The starting design is a 76-residue helical minibinder that rests its first and third helices against PurS, the phosphoribosylformylglycinamidine synthase subunit from Propionibacteriaceae.

Target sequence: MGFFSRSKSNKSADNNKSSQQEQVAPGQVSETDRAKRVVVNVMPKPEILDPQGKAVSASLRRLGYEGLSVRQGKRFEIEVEGEITDERLEQIRHAAETLLANTVIEKFDVTVEMA

Starting binder sequence: SLVEEARKLMKQHVDVIAEALENPNFDADEYIEENLRLIRKFLEAAEAGDDEEAYELMEKANEAYMRFKIGLAAAQ

A model of the two together, with the target as the first chain:
């Protein structure tokens, strides 16, 4: 999964019945449109202790699993109506910075993924 | 240290409380009580050296802080 070289050159043309450019309500979604979403991953900063990860790490050690260190985070999967534009990504990045992560103790990244 | 992290989070809690109290359309009372209770418990555990409890309280305090921020933003 470390290689996403997706080529999306295909036009989705399976909307003979609804040949509209301006669907107000959610219309037929092309297979490529349904396959995309924005993901925000939030992790504790490296210098900030992660209580859930630390608890899991300690439990694994007590159970005999050695040499493992665990850190836990949050994943937000965000469906976007319409095209995922740079402007939309900037809006989502702002929401992540203000509402999804506490940037004093957490860091985040924003990516686009195939579903 | 955990005490230093507790003080950083305390400042955040104080700041969001101050912002909320300036918003007449936002009923902040239960948010403020929950947030202050959790952050005080976190600081107490950190100062006592009860690391396991302190880590759990830090997570709970952060969750309450994030809920408070979301609630305040929705009241705009």
């Amino acid at each position: 999964m470390g290689f996403f070289s997706r080529s999306k050159s295909n036009k989705s043309a399976d909307n003979n019945k609804s040949s509209q450019q301006e669907q107000v309500a959610p219309g037929q979604v092309s297979e490529t449109d349904r396959a995309k979403r924005v993901v925000v991953n939030v992790m504790p900063k490296p210098e900030i202790l992660d209580p859930q990860g630390k608890a899991v790490s300690a439990s694994l050690r007590r159970l005999g699993y050695e040499g493992l260190s665990v850190r836990q985070g949050k994943r937000f999967e965000i469906e976007v109506e319409g095209e995922i534009t740079d402007e939309r990504l900037e809006q989502i990045r702002h929401a992540a910075e203000t509402l999804l992560a506490n940037t004093v103790i957490e860091k985040f990244d924003v990516t686009v993924e195939m579903a | 240290s955990l005490v230093e992290e507790a003080r950083k989070l305390m400042k955040q809690h104080v700041d969001v409380i101050a912002e909320a109290l300036e918003n007449p359309n936002f009923d902040a009372d239960e948010y403020i009580e929950e947030n202050l209770r959790l952050i005080r418990k976190f600081l107490e555990a950190a100062e006592a050296g009860d690391d396991e409890e302190a880590y759990e309280l830090m997570e709970k305090a952060n969750e309450a802080y994030m809920r408070f921020k979301i609630g305040l933003a929705a009241a705009q």

Helix 1 meets the target's loop residues Ile48, Asn102, Val104 and Ile105. Helix 3 runs from the target's Leu49 and Pro51, past Asn102, to Thr98 and Leu99. All structures and binding outcomes here are predictions, with no experimental measurements behind them. Each round makes substitutions in the current lead, which at first is the starting design.

## Round 1

Problem: Does Glu5Pro+Gln12Lys+Glu56Asp improve or worsen predicted binding? In the binder, Glu5 contacts target Ile48, Gln12 hydrogen-bonds to Asn102 and touches Val104, and Glu56 grazes Pro51.

Solution: It worsens the prediction, and the variant cannot be placed reliably. Proline may disturb helix 1, and lysine cannot accept a hydrogen bond as glutamine can, but the effects are inseparable.

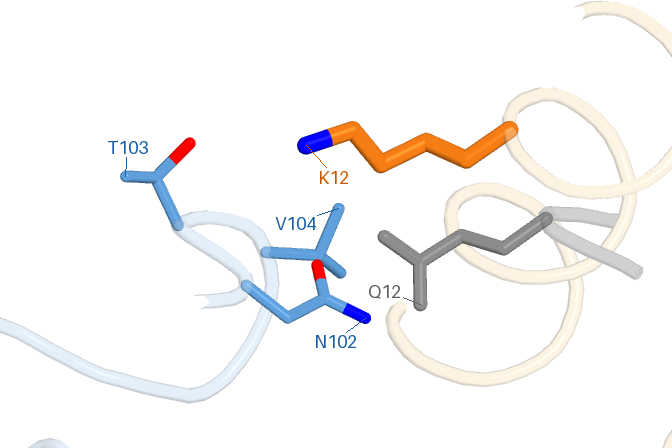
Gln12Lys beside target Asn102, Thr103 and Val104, with the old side chain gray, the new one orange and target residues blue. Here and below, any dashes link polar atoms that lie close in one sampled model; the discussion ignores those that don't recur across predictions.

## Round 2

Problem: True or false: Leu9Val+Gln12Met+Tyr55His is predicted to favor binding. Leu9 lies against target Ile105, Gln12 bonds to Asn102, and Tyr55 covers Leu49.

Solution: False; it is predicted to disfavor binding, with no dependable pose. Valine and histidine offer less nonpolar surface, and methionine lacks glutamine's amide; any of these could contribute.

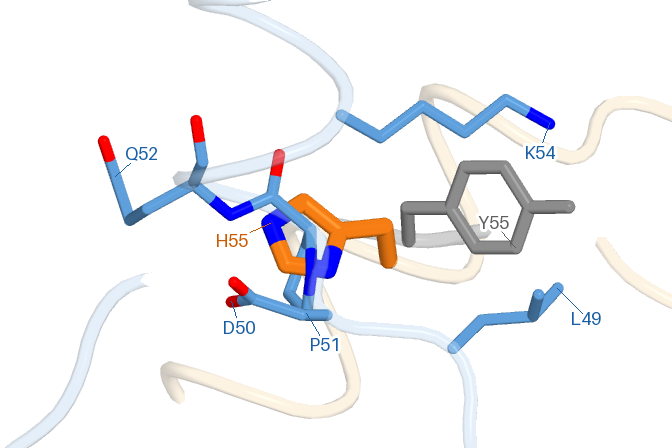
Tyr55His, overlaid on the earlier pose, near target Leu49, Asp50 and Pro51.

## Round 3

Problem: Is predicted binding preserved in Leu9Ile+Asn62His+Tyr65Met? Leu9 touches target Ile105, Asn62 hydrogen-bonds to Asn102 and meets Ile105, and Tyr65 leans on Asn102.

Solution: No, it is predicted to be reduced, and the placement is uncertain. Two neighbors of target Asn102 change together, which may spoil the fit around its amide.

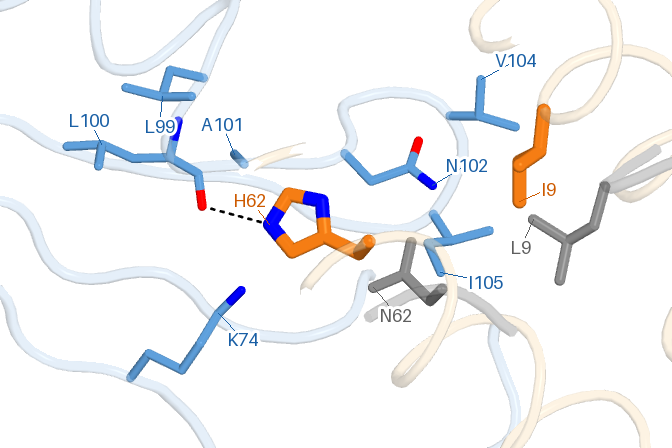
Asn62His and Leu9Ile near target Asn102, Val104 and Ile105.

## Round 4

Problem: What happens to predicted affinity with Asn62Leu+Ile70Phe? Asn62 bonds to target Asn102, and Ile70 rests on Leu99.

Solution: Predicted affinity falls, and no reliable complex emerges. Leucine is close to asparagine in size but cannot make its side-chain hydrogen bond. That loss is a plausible cause, as is the added bulk at position 70.

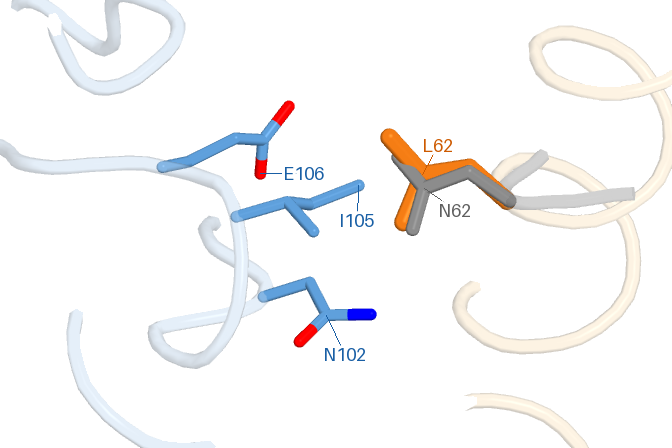
Asn62Leu, overlaid on the earlier pose, near target Asn102, Ile105 and Glu106.

## Round 5

Problem: Does Met58Phe+Glu59Ile improve or worsen predicted binding? Met58 brushes target Leu49, and Glu59 sits against Pro51.

Solution: It worsens the prediction, leaving the binder's position unresolved. Both replacements are nonpolar, like these target residues, so shape may be the obstacle: a rigid ring replaces flexible methionine, and isoleucine branches close to the backbone.

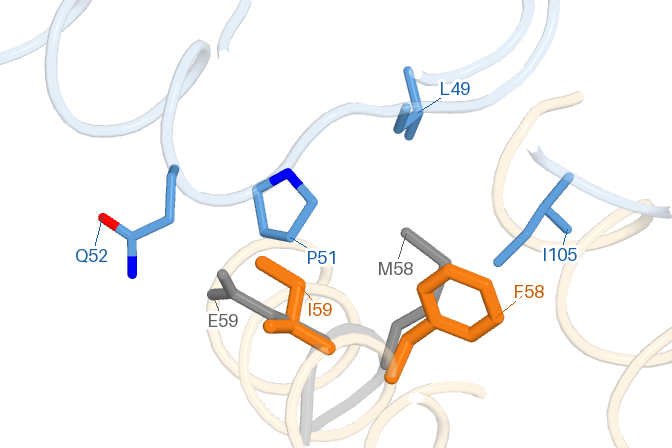
Met58Phe and Glu59Ile, overlaid on the earlier pose, near target Leu49, Pro51 and Ile105.

## Round 6

Problem: True or false: Gln12Met+Glu56Asp+Lys69Leu is predicted to favor binding. Gln12 bonds to target Asn102, Glu56 grazes Pro51, and Lys69 hydrogen-bonds to the backbone of Thr98.

Solution: False; it is predicted to disfavor binding, without a trustworthy pose. Methionine and leucine cannot reproduce those hydrogen bonds, which may explain the decline.

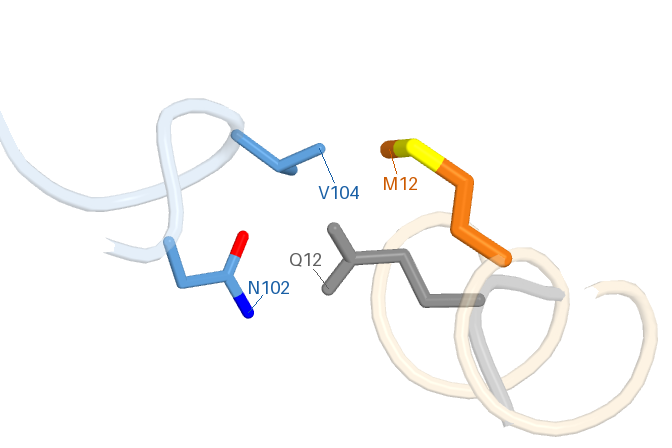
Gln12Met, overlaid on the earlier pose, near target Asn102 and Val104.

## Round 7

Problem: Is predicted binding preserved in Ile70Ala? Ile70 lies against target Leu99.

Solution: No, it is predicted to be reduced, and the binder finds no clear placement. Alanine's lone methyl group probably offers too little nonpolar surface toward Leu99.

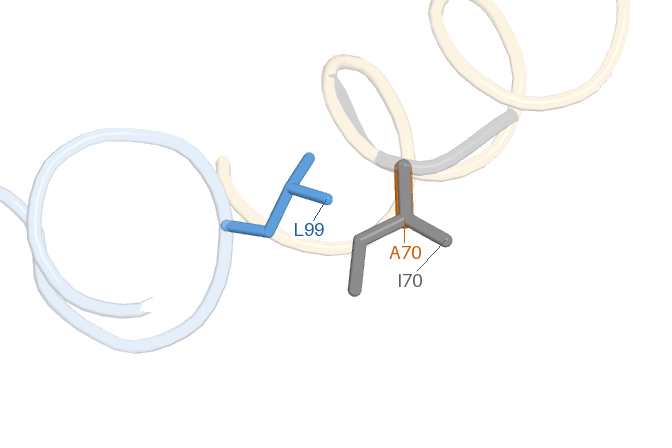
Ile70Ala, overlaid on the earlier pose, beside target Leu99.

## Round 8

Problem: What happens to predicted affinity with Glu59Phe? Glu59 contacts target Pro51.

Solution: Predicted affinity rises, and this variant becomes the current lead. The binder shifts, and Phe59 reaches target Pro44 and Ile48 as well as Pro51, while binder Tyr65 loses touch with Asn102. A flat, uncharged ring probably suits this nonpolar patch better than a carboxylate. Isoleucine may lack the reach, although it was tried only alongside Met58Phe.

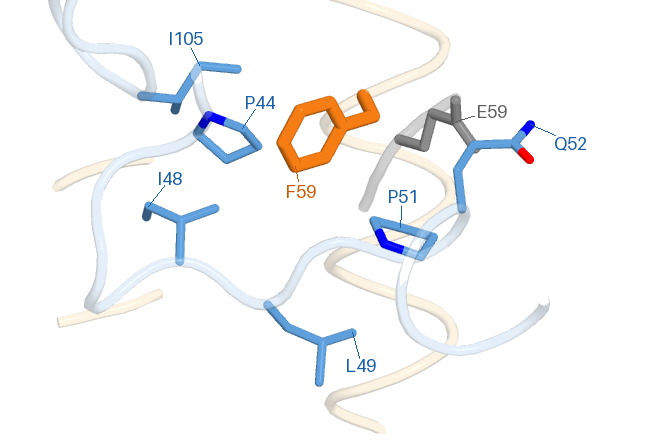
Glu59Phe among target Pro44, Ile48, Leu49 and Pro51.

## Round 9

Problem: Does Glu56Val+Met66Phe+Ile70Val improve or worsen predicted binding? In the current lead, Glu56 rests on target Pro51, Met66 spans Leu99 through Asn102, and Ile70 only brushes Leu99.

Solution: It improves the prediction, and the whole set is carried forward. Val56 keeps the Pro51 contact, Val70 still brushes Leu99, and Phe66 meets target Phe76. The binder shifts again: Asn62 gains a hydrogen bond to target Glu106, and Leu9 leaves Ile105. Aromatic pairing and less charge beside Pro51 may both help, but no substitution can take sole credit.

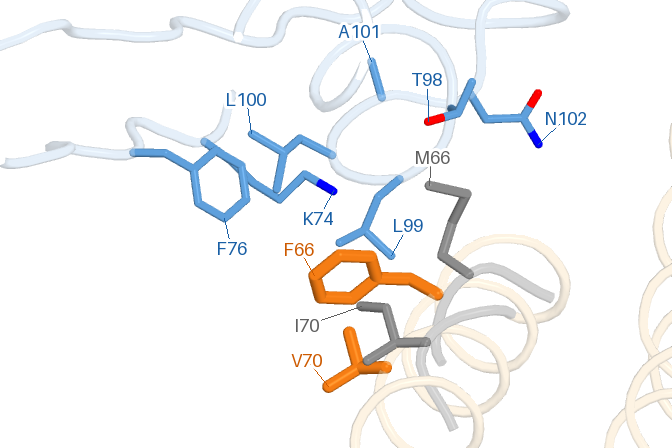
Met66Phe and Ile70Val near target Phe76, Leu99, Leu100 and Asn102.

## Round 10

Problem: True or false: Phe59Tyr+Lys69Asn is predicted to favor binding. Phe59 contacts target Pro44, Ile48 and Pro51, while Lys69 bonds to the Thr98 backbone and lies along Leu99.

Solution: False; it is predicted to disfavor binding strongly, and the pose becomes unreliable. Tyrosine brings a hydroxyl to a nonpolar patch, and asparagine may be too short to reach Thr98.

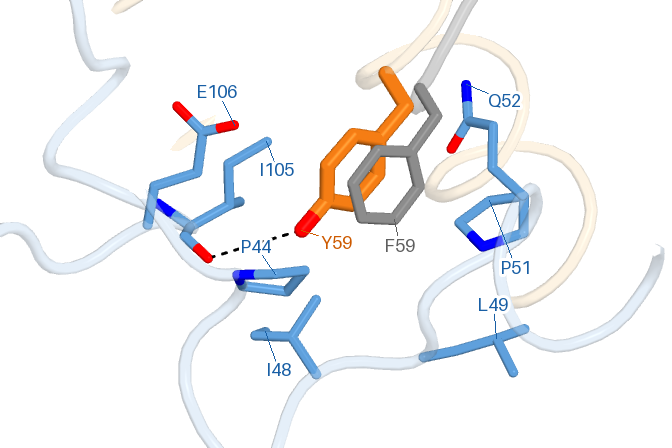
Phe59Tyr near target Pro44, Ile48 and Pro51.

## Round 11

Problem: Is predicted binding preserved in Lys8Thr? Lys8 lies against target Val104.

Solution: No, it is predicted to be greatly reduced, with no convincing placement. Lysine's long carbon chain can cover a nonpolar neighbor while its charge stays in water. Threonine probably falls short of Val104, and it is also less suited to a helix.

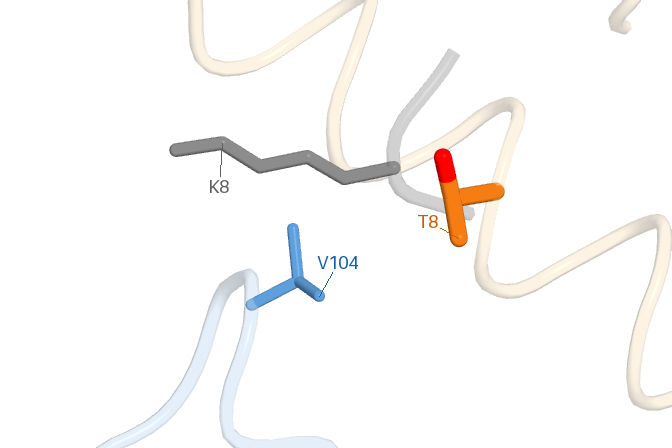
Lys8Thr beside target Val104.

## Round 12

Problem: What happens to predicted affinity with Leu9Tyr+Lys69Phe? Leu9 now touches target Val104, and Lys69 engages Thr98 and Leu99.

Solution: Predicted affinity falls sharply, and the complex is poorly defined. Tyrosine may crowd the Val104 loop, and the phenylalanine side chain cannot bond to the Thr98 backbone.

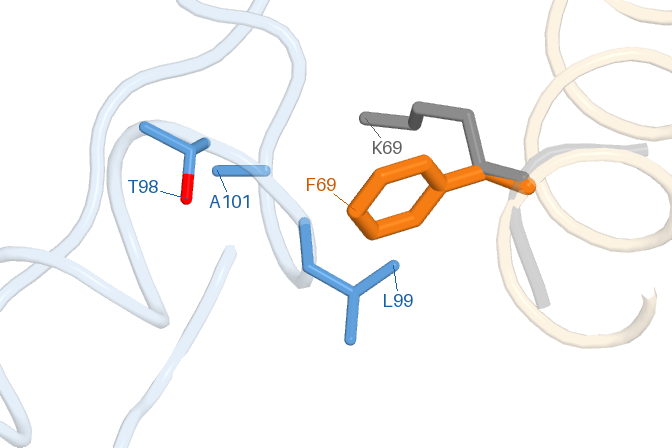
Lys69Phe, overlaid on the earlier pose, near target Thr98, Leu99 and Ala101.

## Round 13

Problem: Does Ala28Ser improve or worsen predicted binding? Ala28, in helix 2, has no lasting contact with the target.

Solution: It worsens the prediction greatly, and no dependable pose remains. The contacts do not explain this; an effect on the binder's own fold is only a guess.

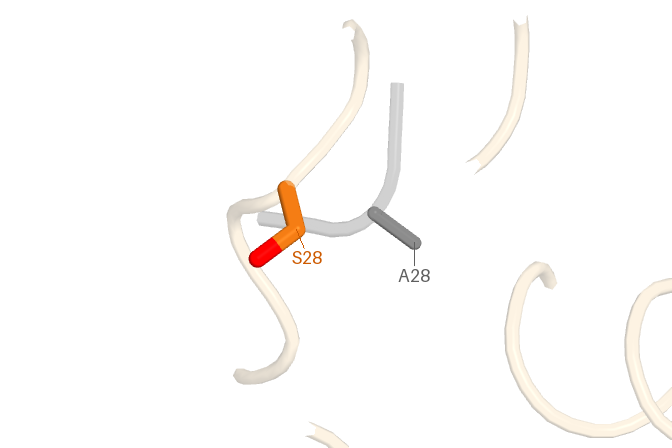
Ala28Ser, overlaid on the earlier pose, with no target residue close enough to show.

## Round 14

Problem: True or false: Leu57Tyr is predicted to favor binding. Leu57, in helix 3, does not consistently touch the target.

Solution: False; predicted binding is about the same, and the current lead stays. Tyr57 also remains clear of the target, which probably explains why the larger ring matters so little.

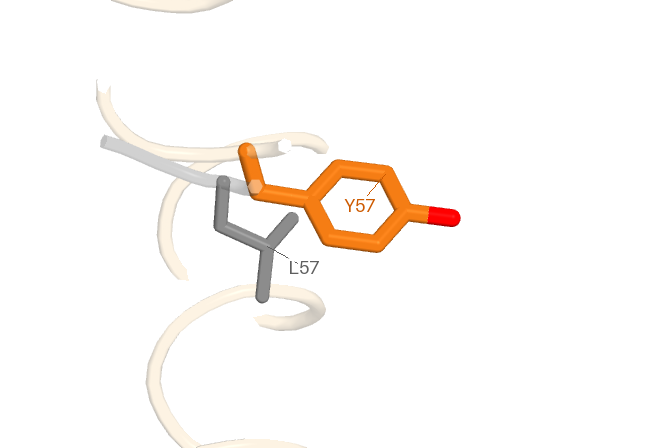
Leu57Tyr, with no target residue close enough to show.

## Round 15

Problem: Is predicted binding preserved in Glu5Met+Glu52Lys+Lys69Val? Glu5 grazes target Val104, Glu52 forms a salt bridge with target Lys54, and Lys69 engages Thr98 and Leu99.

Solution: No, it is predicted to be much reduced, and the placement is doubtful. Reversing the charge at position 52 could repel target Lys54, while valine gives up the bond to Thr98. Methionine's share is unknown.

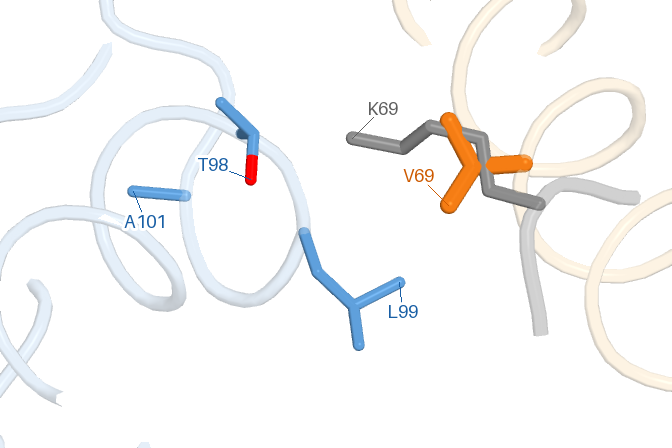
Lys69Val near target Thr98, Leu99 and Ala101.

## Round 16

Problem: What happens to predicted affinity with Phe66Glu? The binder's Phe66 sits against the target's Phe76.

Solution: Predicted affinity falls steeply, with no reliable pose. The substitution removes the ring contact and probably forces a charge into nonpolar surroundings, where shedding water is costly.

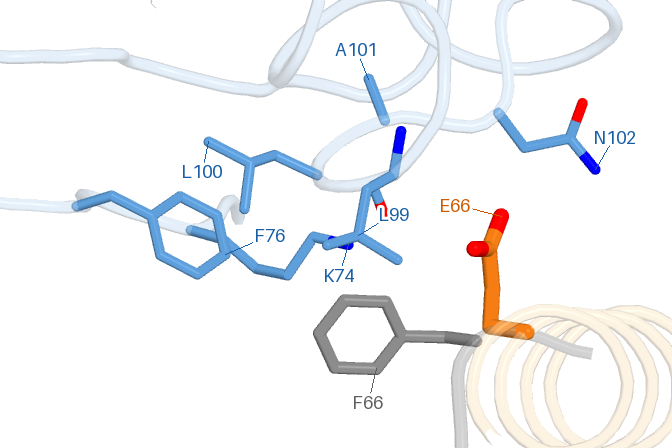
Phe66Glu near target Lys74, Phe76, Leu99 and Leu100.

## Round 17

Problem: Does Glu5Met+Phe59Tyr+Val70Trp improve or worsen predicted binding? Glu5 grazes target Val104, Phe59 contacts Pro44, Ile48 and Pro51, and Val70 brushes Leu99.

Solution: It worsens the prediction greatly, despite new contacts. Met5 meets target Ile48, and Trp70 hydrogen-bonds to the Leu99 backbone. Tyr59 touches Ile48, Asp50 and Pro51 and bonds to the Leu49 backbone, but loses Pro44. Binder Phe66 trades Phe76 for Leu100 through Asn102, while the Glu52 salt bridge to target Lys54 and the Asn62 bond to target Glu106 disappear. The larger side chains may push the binder out of a better fit.

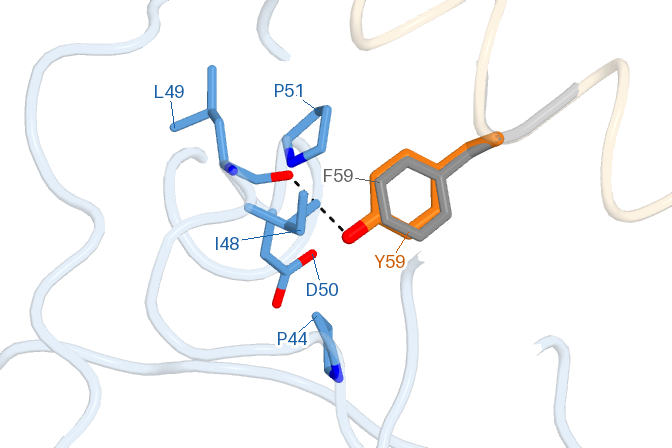
Phe59Tyr near target Pro44, Ile48, Leu49, Asp50 and Pro51, with the earlier binder overlaid on the new pose.

## Round 18

Problem: True or false: Glu5Leu+Val14Leu is predicted to favor binding. Glu5 grazes target Val104, and Val14 makes no steady contact with the target.

Solution: True; predicted binding improves, and this becomes the current lead. Leu5 lightly touches target Ile48, Val104 and Ile105, while Leu14 stays off the interface. Leucine may suit that nonpolar cluster at position 5, or steady the helix at position 14; the pair does not reveal which matters.

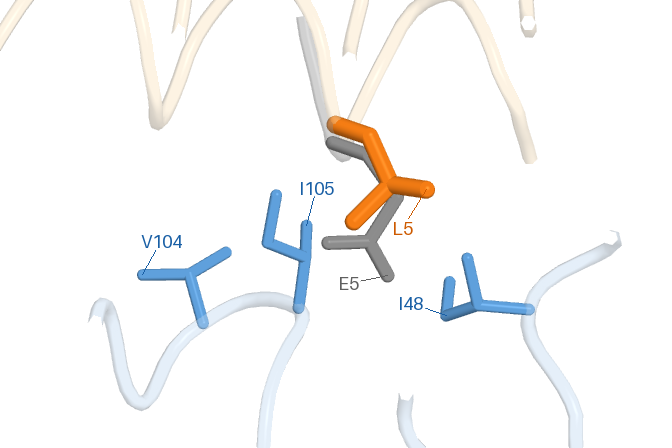
Glu5Leu near target Ile48, Val104 and Ile105.

## Round 19

Problem: Is predicted binding preserved in Leu5Lys+Phe66Tyr? Leu5 skims target Ile48, Val104 and Ile105, and Phe66 now rests on both Phe76 and Leu99.

Solution: No, it is predicted to be reduced, so the current lead stays. Lys5 contacts target Ile48 and Val104, but Tyr66 only grazes Phe76 and Leu99. Binder Met58 gains a contact with Ile48, and Tyr55 loses one with Pro51. The hydroxyl may hinder the ring's seating, though the new charge at position 5 could also contribute.

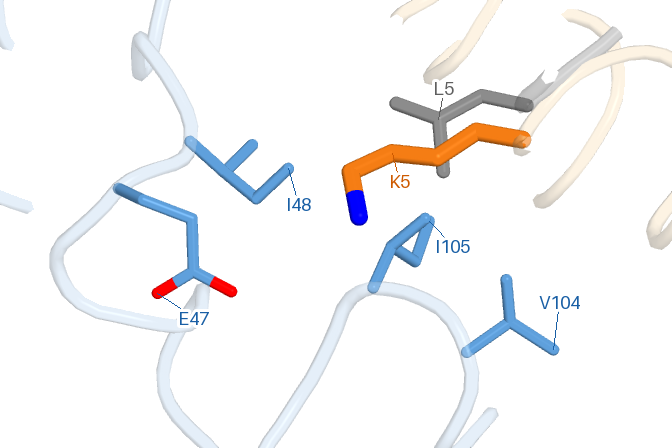
Leu5Lys near target Glu47, Ile48, Val104 and Ile105.

## The final design

The best design overall comes from round 18 and carries Glu5Leu+Val14Leu+Glu56Val+Glu59Phe+Met66Phe+Ile70Val. It is predicted to bind far better than the starting design, with a confidently modelled interface.

Final binder sequence: SLVELARKLMKQHLDVIAEALENPNFDADEYIEENLRLIRKFLEAAEAGDDEEAYVLMFKANEAYFRFKVGLAAAQ

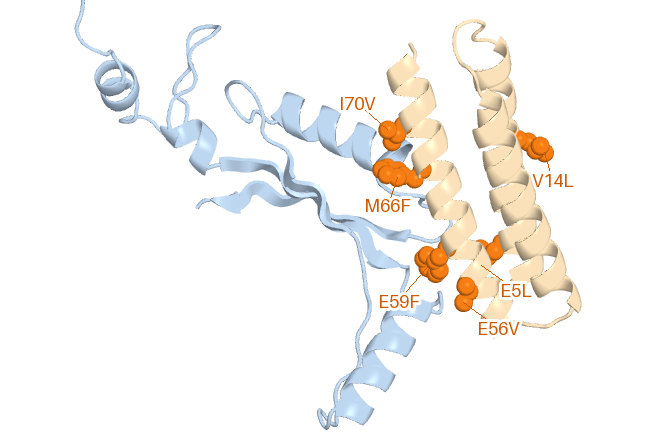
The whole final complex, with the target pale blue, the binder pale orange and side chains that differ from the start as orange spheres.

## What the target wants

The predictions favor nonpolar contacts on either side of a polar center. On one side, binder Phe59 covers target Pro44, Ile48 and Pro51, with Tyr55 and Val56 alongside. On the other, binder Phe66 meets target Phe76 and Leu99. In between, the amides of binder Gln12 and Asn62 hydrogen-bond to target Asn102, while binder Lys8 and Leu9 cover Val104 and Met58 meets Ile105. Binder Lys69 supplies both a long chain for Leu99 and a donor for the Thr98 backbone.

Single substitutions give the clearest guidance: the predictions favor phenylalanine over glutamate at binder positions 59 and 66, and lysine over threonine at 8. They also disfavor alanine at 70 and, for unclear reasons, serine at 28. More tentatively, because these changes came in groups, they favor leucine at 5 and argue against tyrosine at 59 or 66, large rings at 70, charge reversal at 52, and replacing Gln12, Asn62 or Lys69.